Point mutations in a nanobody designed against a Caballeronia DUF1488 protein

The target is a DUF1488 domain-containing protein from Caballeronia.

Target sequence: MTFCQIMTSKPEINANISADSASVSFIALSRNNAIQCIITRKALEQCFWVPAGASDARLLKALLDGYERISARAHRKFLAHPASSIRLDVIDFAS

Starting nanobody, numbered sequentially rather than by an antibody scheme: QVQLVESGGGSVQAGGSLRLSCAASGNTSRVFTMGWFRQGPGKEREGVASILTVDSSTYYTDSVKGRFTISQDNAKNTIYLQMNSLKPEDTAMYFCAGKKGVSVRNLSPSAFEYWGRGTQVTVSS

Predicted structure:
Amino acid sequence: MTFCQIMTSKPEINANISADSASVSFIALSRNNAIQCIITRKALEQCFWVPAGASDARLLKALLDGYERISARAHRKFLAHPASSIRLDVIDFAS
Amino acid sequence: QVQLVESGGGSVQAGGSLRLSCAASGNTSRVFTMGWFRQGPGKEREGVASILTVDSSTYYTDSVKGRFTISQDNAKNTIYLQMNSLKPEDTAMYFCAGKKGVSVRNLSPSAFEYWGRGTQVTVSS
Repeated sequence: MTFCQIMTSKPEINANISADSASVSFIALSRNNAIQCIITRKALEQCFWVPAGASDARLLKALLDGYERISARAHRKFLAHPASSIRLDVIDFAS
Repeated sequence: QVQLVESGGGSVQAGGSLRLSCAASGNTSRVFTMGWFRQGPGKEREGVASILTVDSSTYYTDSVKGRFTISQDNAKNTIYLQMNSLKPEDTAMYFCAGKKGVSVRNLSPSAFEYWGRGTQVTVSS
């Protein structure tokens, strides 16, 4: 098990907030794959403890804090429905 | 519309220390990554250190690890570079840079959008 190596190696996170502040784009890295992803502001607000109308900095903090869960969901969605870009919305974190 | 102003450069003997400051002003609300770059005589500009403003995560190029520390004061929109155990090889023009995106490990100059004019650091043997 490579648990210690994972805990000592911080994953690189590349993220950008959309011009209208309605979503955050990021790249989810898994093995040799780079998955282009978008997570909506609504998903971060409803599923990741972000107050409605929060600042862009707060959205980014939520993405960083929740990155493991968010990237895992993106990977699962990509495997089930491969696409050039994976969009994560509230429905993707329900149940 | 983002202005970056460096200060704190100067001349010091090898083994000495300097602290650089970079004050950011203007429309800084979406500047989420800040960093320090340097360019020595006849060399290309290279990344030194970077910091995420939202959580203070940092990254350093190998040649400065353990000697340099990047930090920030969000209340003042300012980042710092504490430079200890300076070597003649550290002699360079040091530049503050910023970008809207979130990525500390990408120290390529082409990844950064905003630049200061630089401050000279000279380390004599």

Every structure and effect on binding described here is predicted by a model, not measured.

(1) Asp55Phe replaces a CDR2 aspartate that only grazes target Lys10 and Leu64. The variant scores far below the starting design, which remains the current lead. The model cannot place it reliably on the target. The ring may be too bulky, but the aspartate's faint contacts do not explain so large a drop.

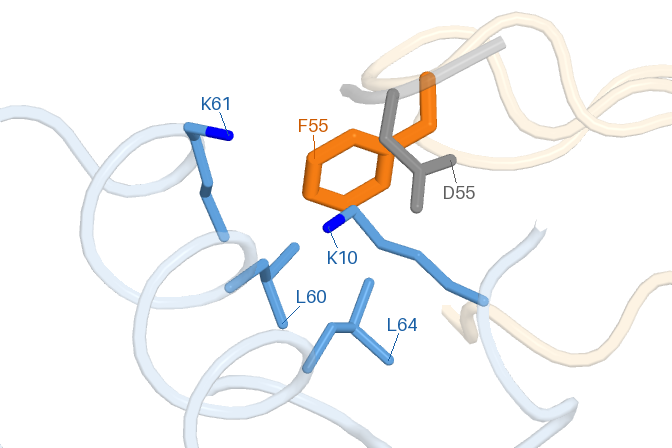
Binder mutation Asp55Phe, with the old side chain in gray, the new one in orange, and target Lys10, Leu60, Lys61 and Leu64 in blue. Each close-up shows one of several predicted models, with close polar atoms joined by dashes; the text follows the consensus of the predictions, so the two can differ.

(2) Val102Trp enlarges a CDR3 residue that forms a backbone-to-backbone hydrogen bond with target Ala15 and rests against Ala15 and Leu60. It scores far below the current lead. No dependable binding mode emerges, which suggests that an indole is too large for the space valine occupies.

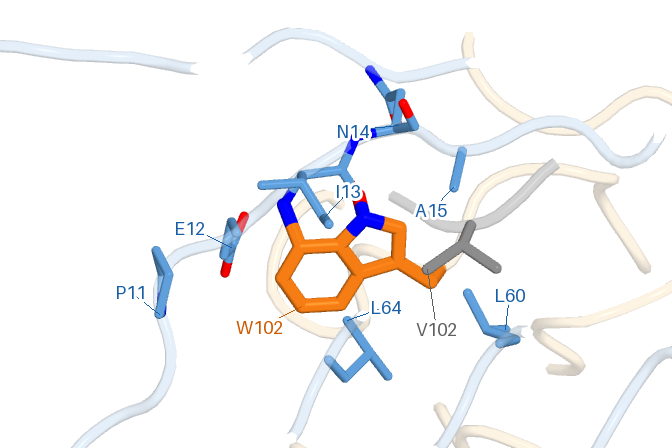
Val102Trp beside target Ile13, Ala15, Leu60 and Leu64.

(3) Arg105Glu reverses the charge of a CDR3 residue that hydrogen-bonds to the backbone of target Lys10 and lies along target Glu12. This variant scores well below the current lead, and its placement is uncertain. Glutamate cannot donate that hydrogen bond and is probably repelled by Glu12.

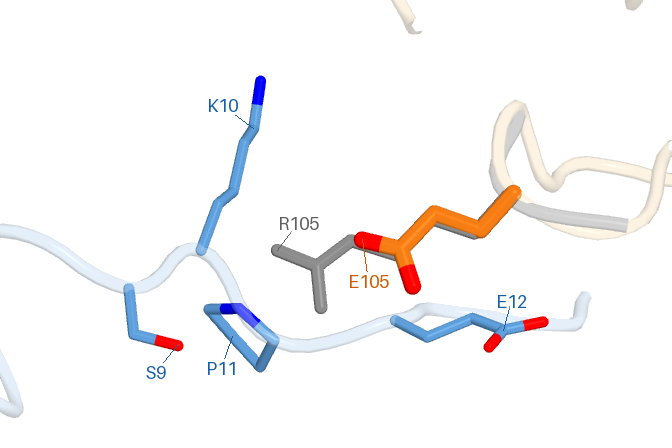
Arg105Glu, superimposed on the earlier design's pose, with target Ser9, Lys10 and Glu12.

(4) In CDR1, Phe32Leu removes a ring that sits against target Ile17, Asp56, Ala57 and Leu60. The variant scores far below the current lead and yields no convincing complex. Leucine is also hydrophobic, so the patch seems to call for phenylalanine's size or flat shape as well.

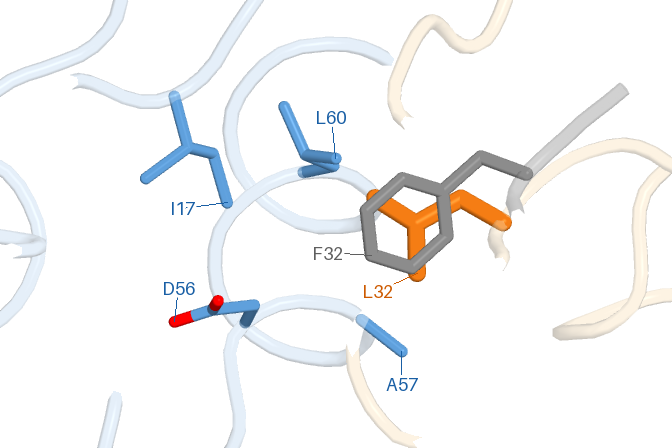
Phe32Leu with target Ile17, Asp56, Ala57 and Leu60.

(5) Val102Phe puts a phenyl ring where the binder's valine meets target Ala15 and Leu60. It scores far below the current lead. As with tryptophan, the model finds no reliable arrangement, consistent with a site too confined for a rigid aromatic group.

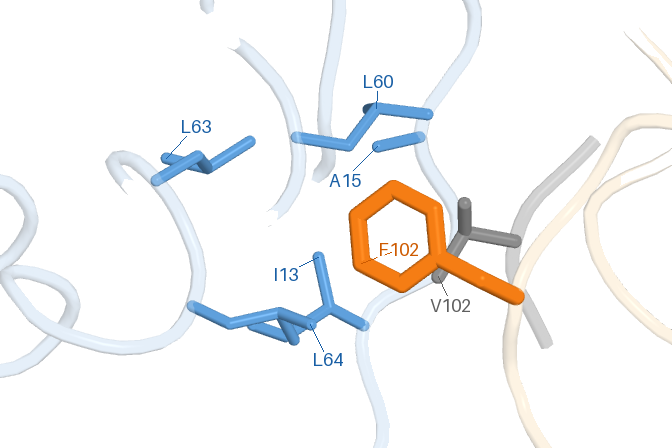
Val102Phe near target Ala15, Leu60, Leu63 and Leu64.

(6) Phe32Tyr adds a hydroxyl to the CDR1 ring that contacts target Ile17, Asp56, Ala57 and Leu60. The result scores far below the current lead, without a trustworthy pose. The hydroxyl may crowd the target or be buried without a hydrogen-bonding partner.

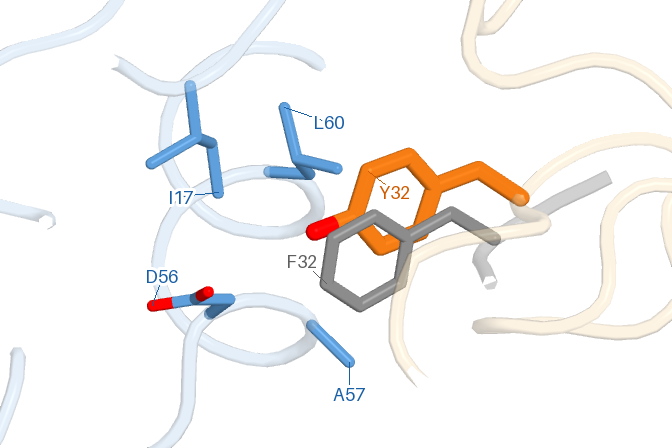
Phe32Tyr with target Ile17, Asp56, Ala57 and Leu60.

(7) Arg30Gln alters a CDR1 arginine that forms a salt bridge with target Asp56 and hydrogen-bonds to the target backbone at Ser18 and Ala19. It scores below the current lead by a wide margin, and the complex is poorly defined. Being neutral and shorter, glutamine presumably cannot bridge the target's loop and helix as arginine does.

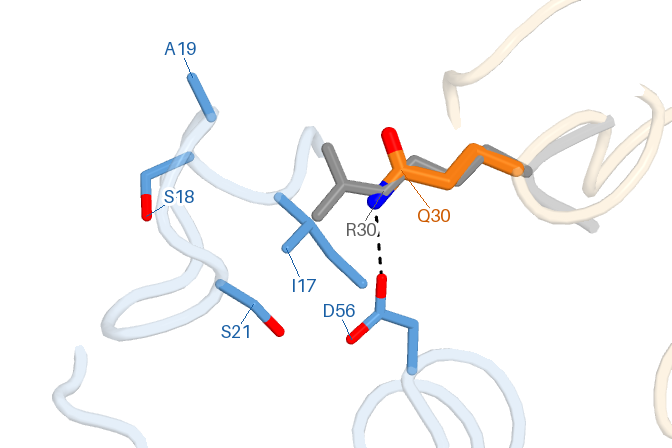
Arg30Gln near target Ser18, Ala19 and Asp56.

(8) Val102Met exchanges the binder's compact contact with target Ala15 and Leu60 for a long, flexible side chain. The variant scores below the current lead. Methionine keeps the backbone hydrogen bond and touches target Leu60 and Leu64, but no longer packs against Ala15. Its flexibility may explain why it costs less than the aromatic residues.

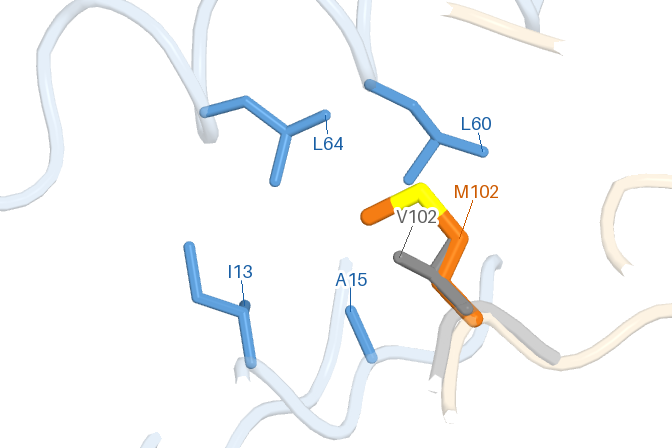
Val102Met with target Ile13, Ala15, Leu60 and Leu64.

(9) Val104Ile adds one carbon to a CDR3 residue that has no consistent contact with the target. The variant scores above the current lead and takes its place. Isoleucine just brushes target Glu12, which hardly accounts for the gain; an effect on the shape of CDR3 is possible.

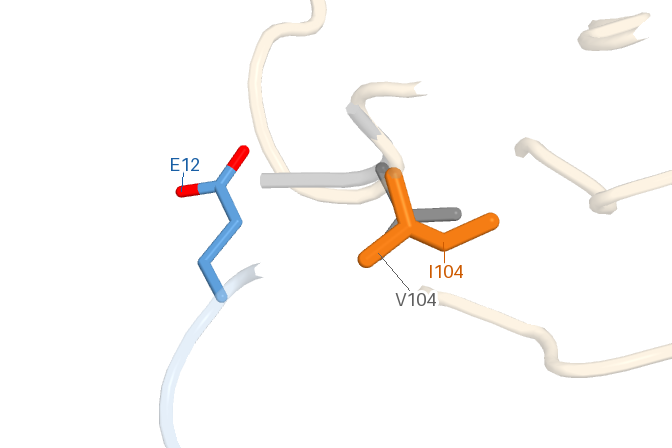
Val104Ile and target Glu12.

(10) Gly101Asn gives a side chain to a CDR3 position in only marginal contact with target Ala15 and Asn16. It scores far above the current lead, so Val104Ile+Gly101Asn is carried forward. The asparagine hydrogen-bonds to target Asn14, Asn16 and the Ala15 backbone, and also packs against Asn16. Elsewhere, binder Arg30 takes over from Phe32 in touching target Ile17, and binder Ser103 loses its hydrogen bond to target Asn14. The gain probably arises because an amide, both donor and acceptor, complements this polar strand.

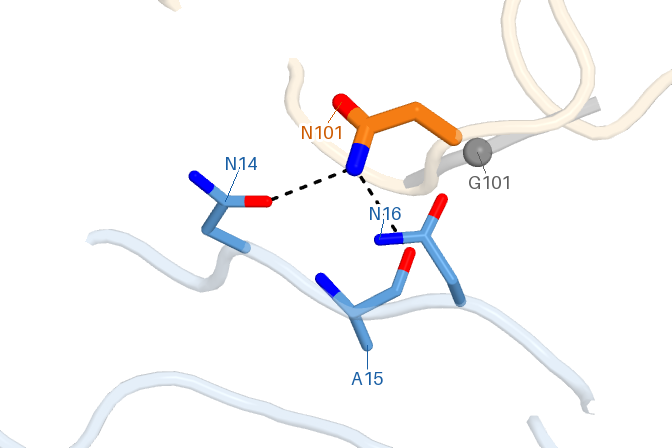
Gly101Asn alongside target Asn14, Ala15 and Asn16.

(11) Val102Pro alters both backbone and side chain where the binder hydrogen-bonds to target Ala15 and packs against Ala15 and Leu60. It scores far below the current lead. Proline preserves the packing but, lacking an amide hydrogen, loses the backbone bond, and binder Asn101 also loses its bond to Ala15. Binder Arg30 trades its contacts with target Ala19 for a hydrogen bond to the Ile17 backbone. New packing by binder Phe32 and Asn101 apparently cannot offset the disrupted pairing with the strand.

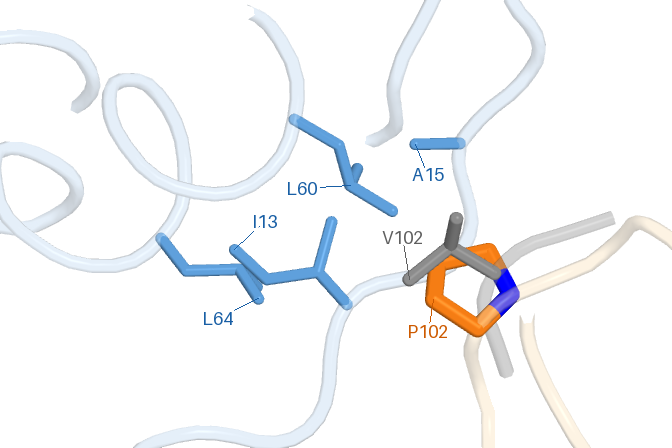
Val102Pro with target Ile13, Ala15, Leu60 and Leu64.

(12) Val54Gln introduces a longer, polar side chain where CDR2 rests on target Ala57. The variant scores far below the current lead. Glutamine lies against target Lys61 and Leu64 instead, and binder Leu52 also reaches Leu64. These contacts seem a poor substitute for a close nonpolar fit over Ala57.

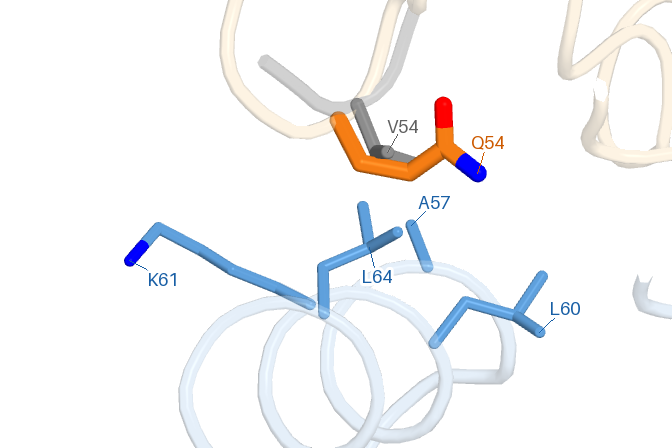
Val54Gln beside target Ala57, Leu60, Lys61 and Leu64.

(13) Arg105Tyr replaces a binder arginine that, in the current lead, lies along target Glu12 and hydrogen-bonds to target Ser9 and the Lys10 backbone. It scores about level with the current lead and is not adopted. Tyrosine retains only the packing against Glu12, implying that the hydrogen bonds and positive charge add little.

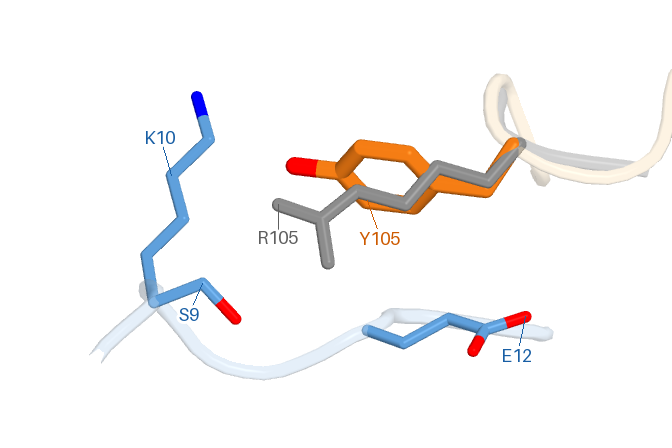
Arg105Tyr with target Ser9, Lys10 and Glu12.

(14) Arg30Tyr substitutes an aromatic ring for the binder arginine that links target Asp56 to the segment from Ile17 to Ala19. The variant scores far below the current lead. Tyrosine finds no lasting contact, the nanobody shifts on the target, and binder Phe32 parts from Asp56. The arginine therefore appears to help position CDR1.

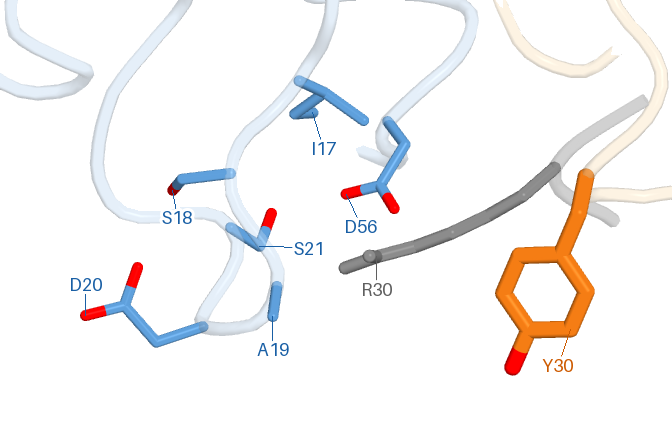
Arg30Tyr near target Ile17, Ser18, Ala19 and Asp56.

(15) Arg30Pro puts a small, rigid residue in place of the same link between target Asp56 and Ile17, Ser18 and Ala19. It scores below the current lead. Proline makes no stable contact, and binder Phe32 again leaves Asp56. Losing the arginine's interactions is the likely cause, although the contacts do not show why proline costs less than glutamine or tyrosine.

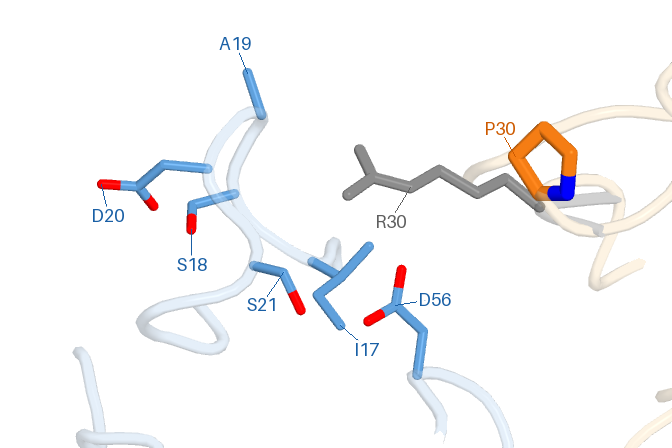
Arg30Pro near target Ile17, Ser18, Ala19 and Asp56.

(16) Val102Leu modestly extends the binder side chain that meets target Ala15 and Leu60. This variant scores below the current lead. Leucine keeps both contacts and the backbone hydrogen bond while also reaching target Leu64, so no lost contact explains the decline. Taken with the other mutations here, it suggests that valine's compact, beta-branched shape best suits pairing with the strand.

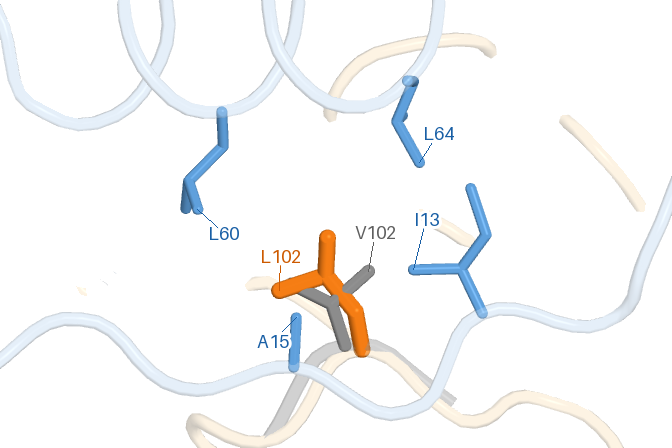
Val102Leu with target Ile13, Ala15, Leu60 and Leu64.

(17) Arg105Lys conserves the charge of the binder residue that contacts target Ser9, Lys10 and Glu12. It scores about the same as the current lead, which is retained. Like tyrosine, lysine packs against Glu12 without the hydrogen bonds. The position seems to accept varied side chains, with glutamate's negative charge the likely reason for the exception.

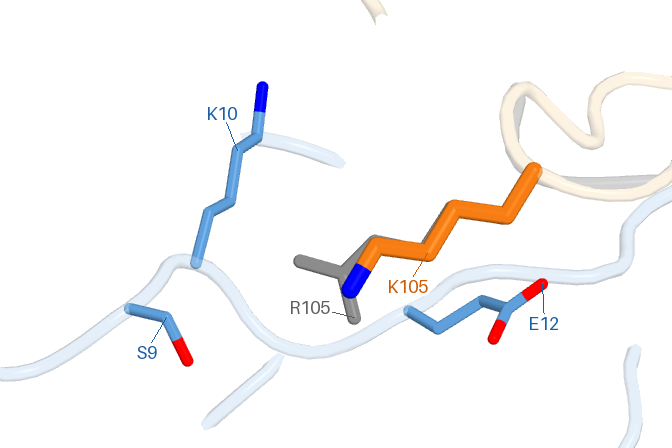
Arg105Lys with target Ser9, Lys10 and Glu12.

The best design overall is Val104Ile+Gly101Asn, which scores far above the starting nanobody and has a confidently predicted interface.

Final sequence: QVQLVESGGGSVQAGGSLRLSCAASGNTSRVFTMGWFRQGPGKEREGVASILTVDSSTYYTDSVKGRFTISQDNAKNTIYLQMNSLKPEDTAMYFCAGKKNVSIRNLSPSAFEYWGRGTQVTVSS

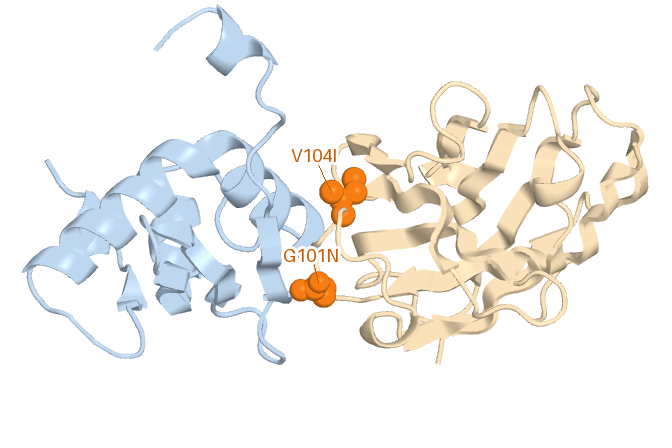
The final complex, with the target in pale blue, the binder in pale orange, and the side chains introduced by Val104Ile+Gly101Asn as orange spheres.

The predictions favor a binder that engages both the target strand around Ala15 and the helical surface around Ala57 and Leu60. Along the strand, they favor asparagine at binder position 101 for hydrogen bonding and valine at 102 for compact packing and a backbone hydrogen bond. Isoleucine is preferred to valine at 104, for reasons that remain unclear. On the helical side, they favor phenylalanine at 32, a small nonpolar valine at 54, and arginine at 30 to join target Asp56 to the backbone of Ser18 and Ala19.

Binder position 105 is more permissive, with arginine, lysine and tyrosine predicted to serve about equally. The changes to avoid, by the same predictions, are a negative charge at 105, larger residues or proline at 102, glutamine at 54, phenylalanine at 55, removal of Arg30, and even conservative replacement of Phe32.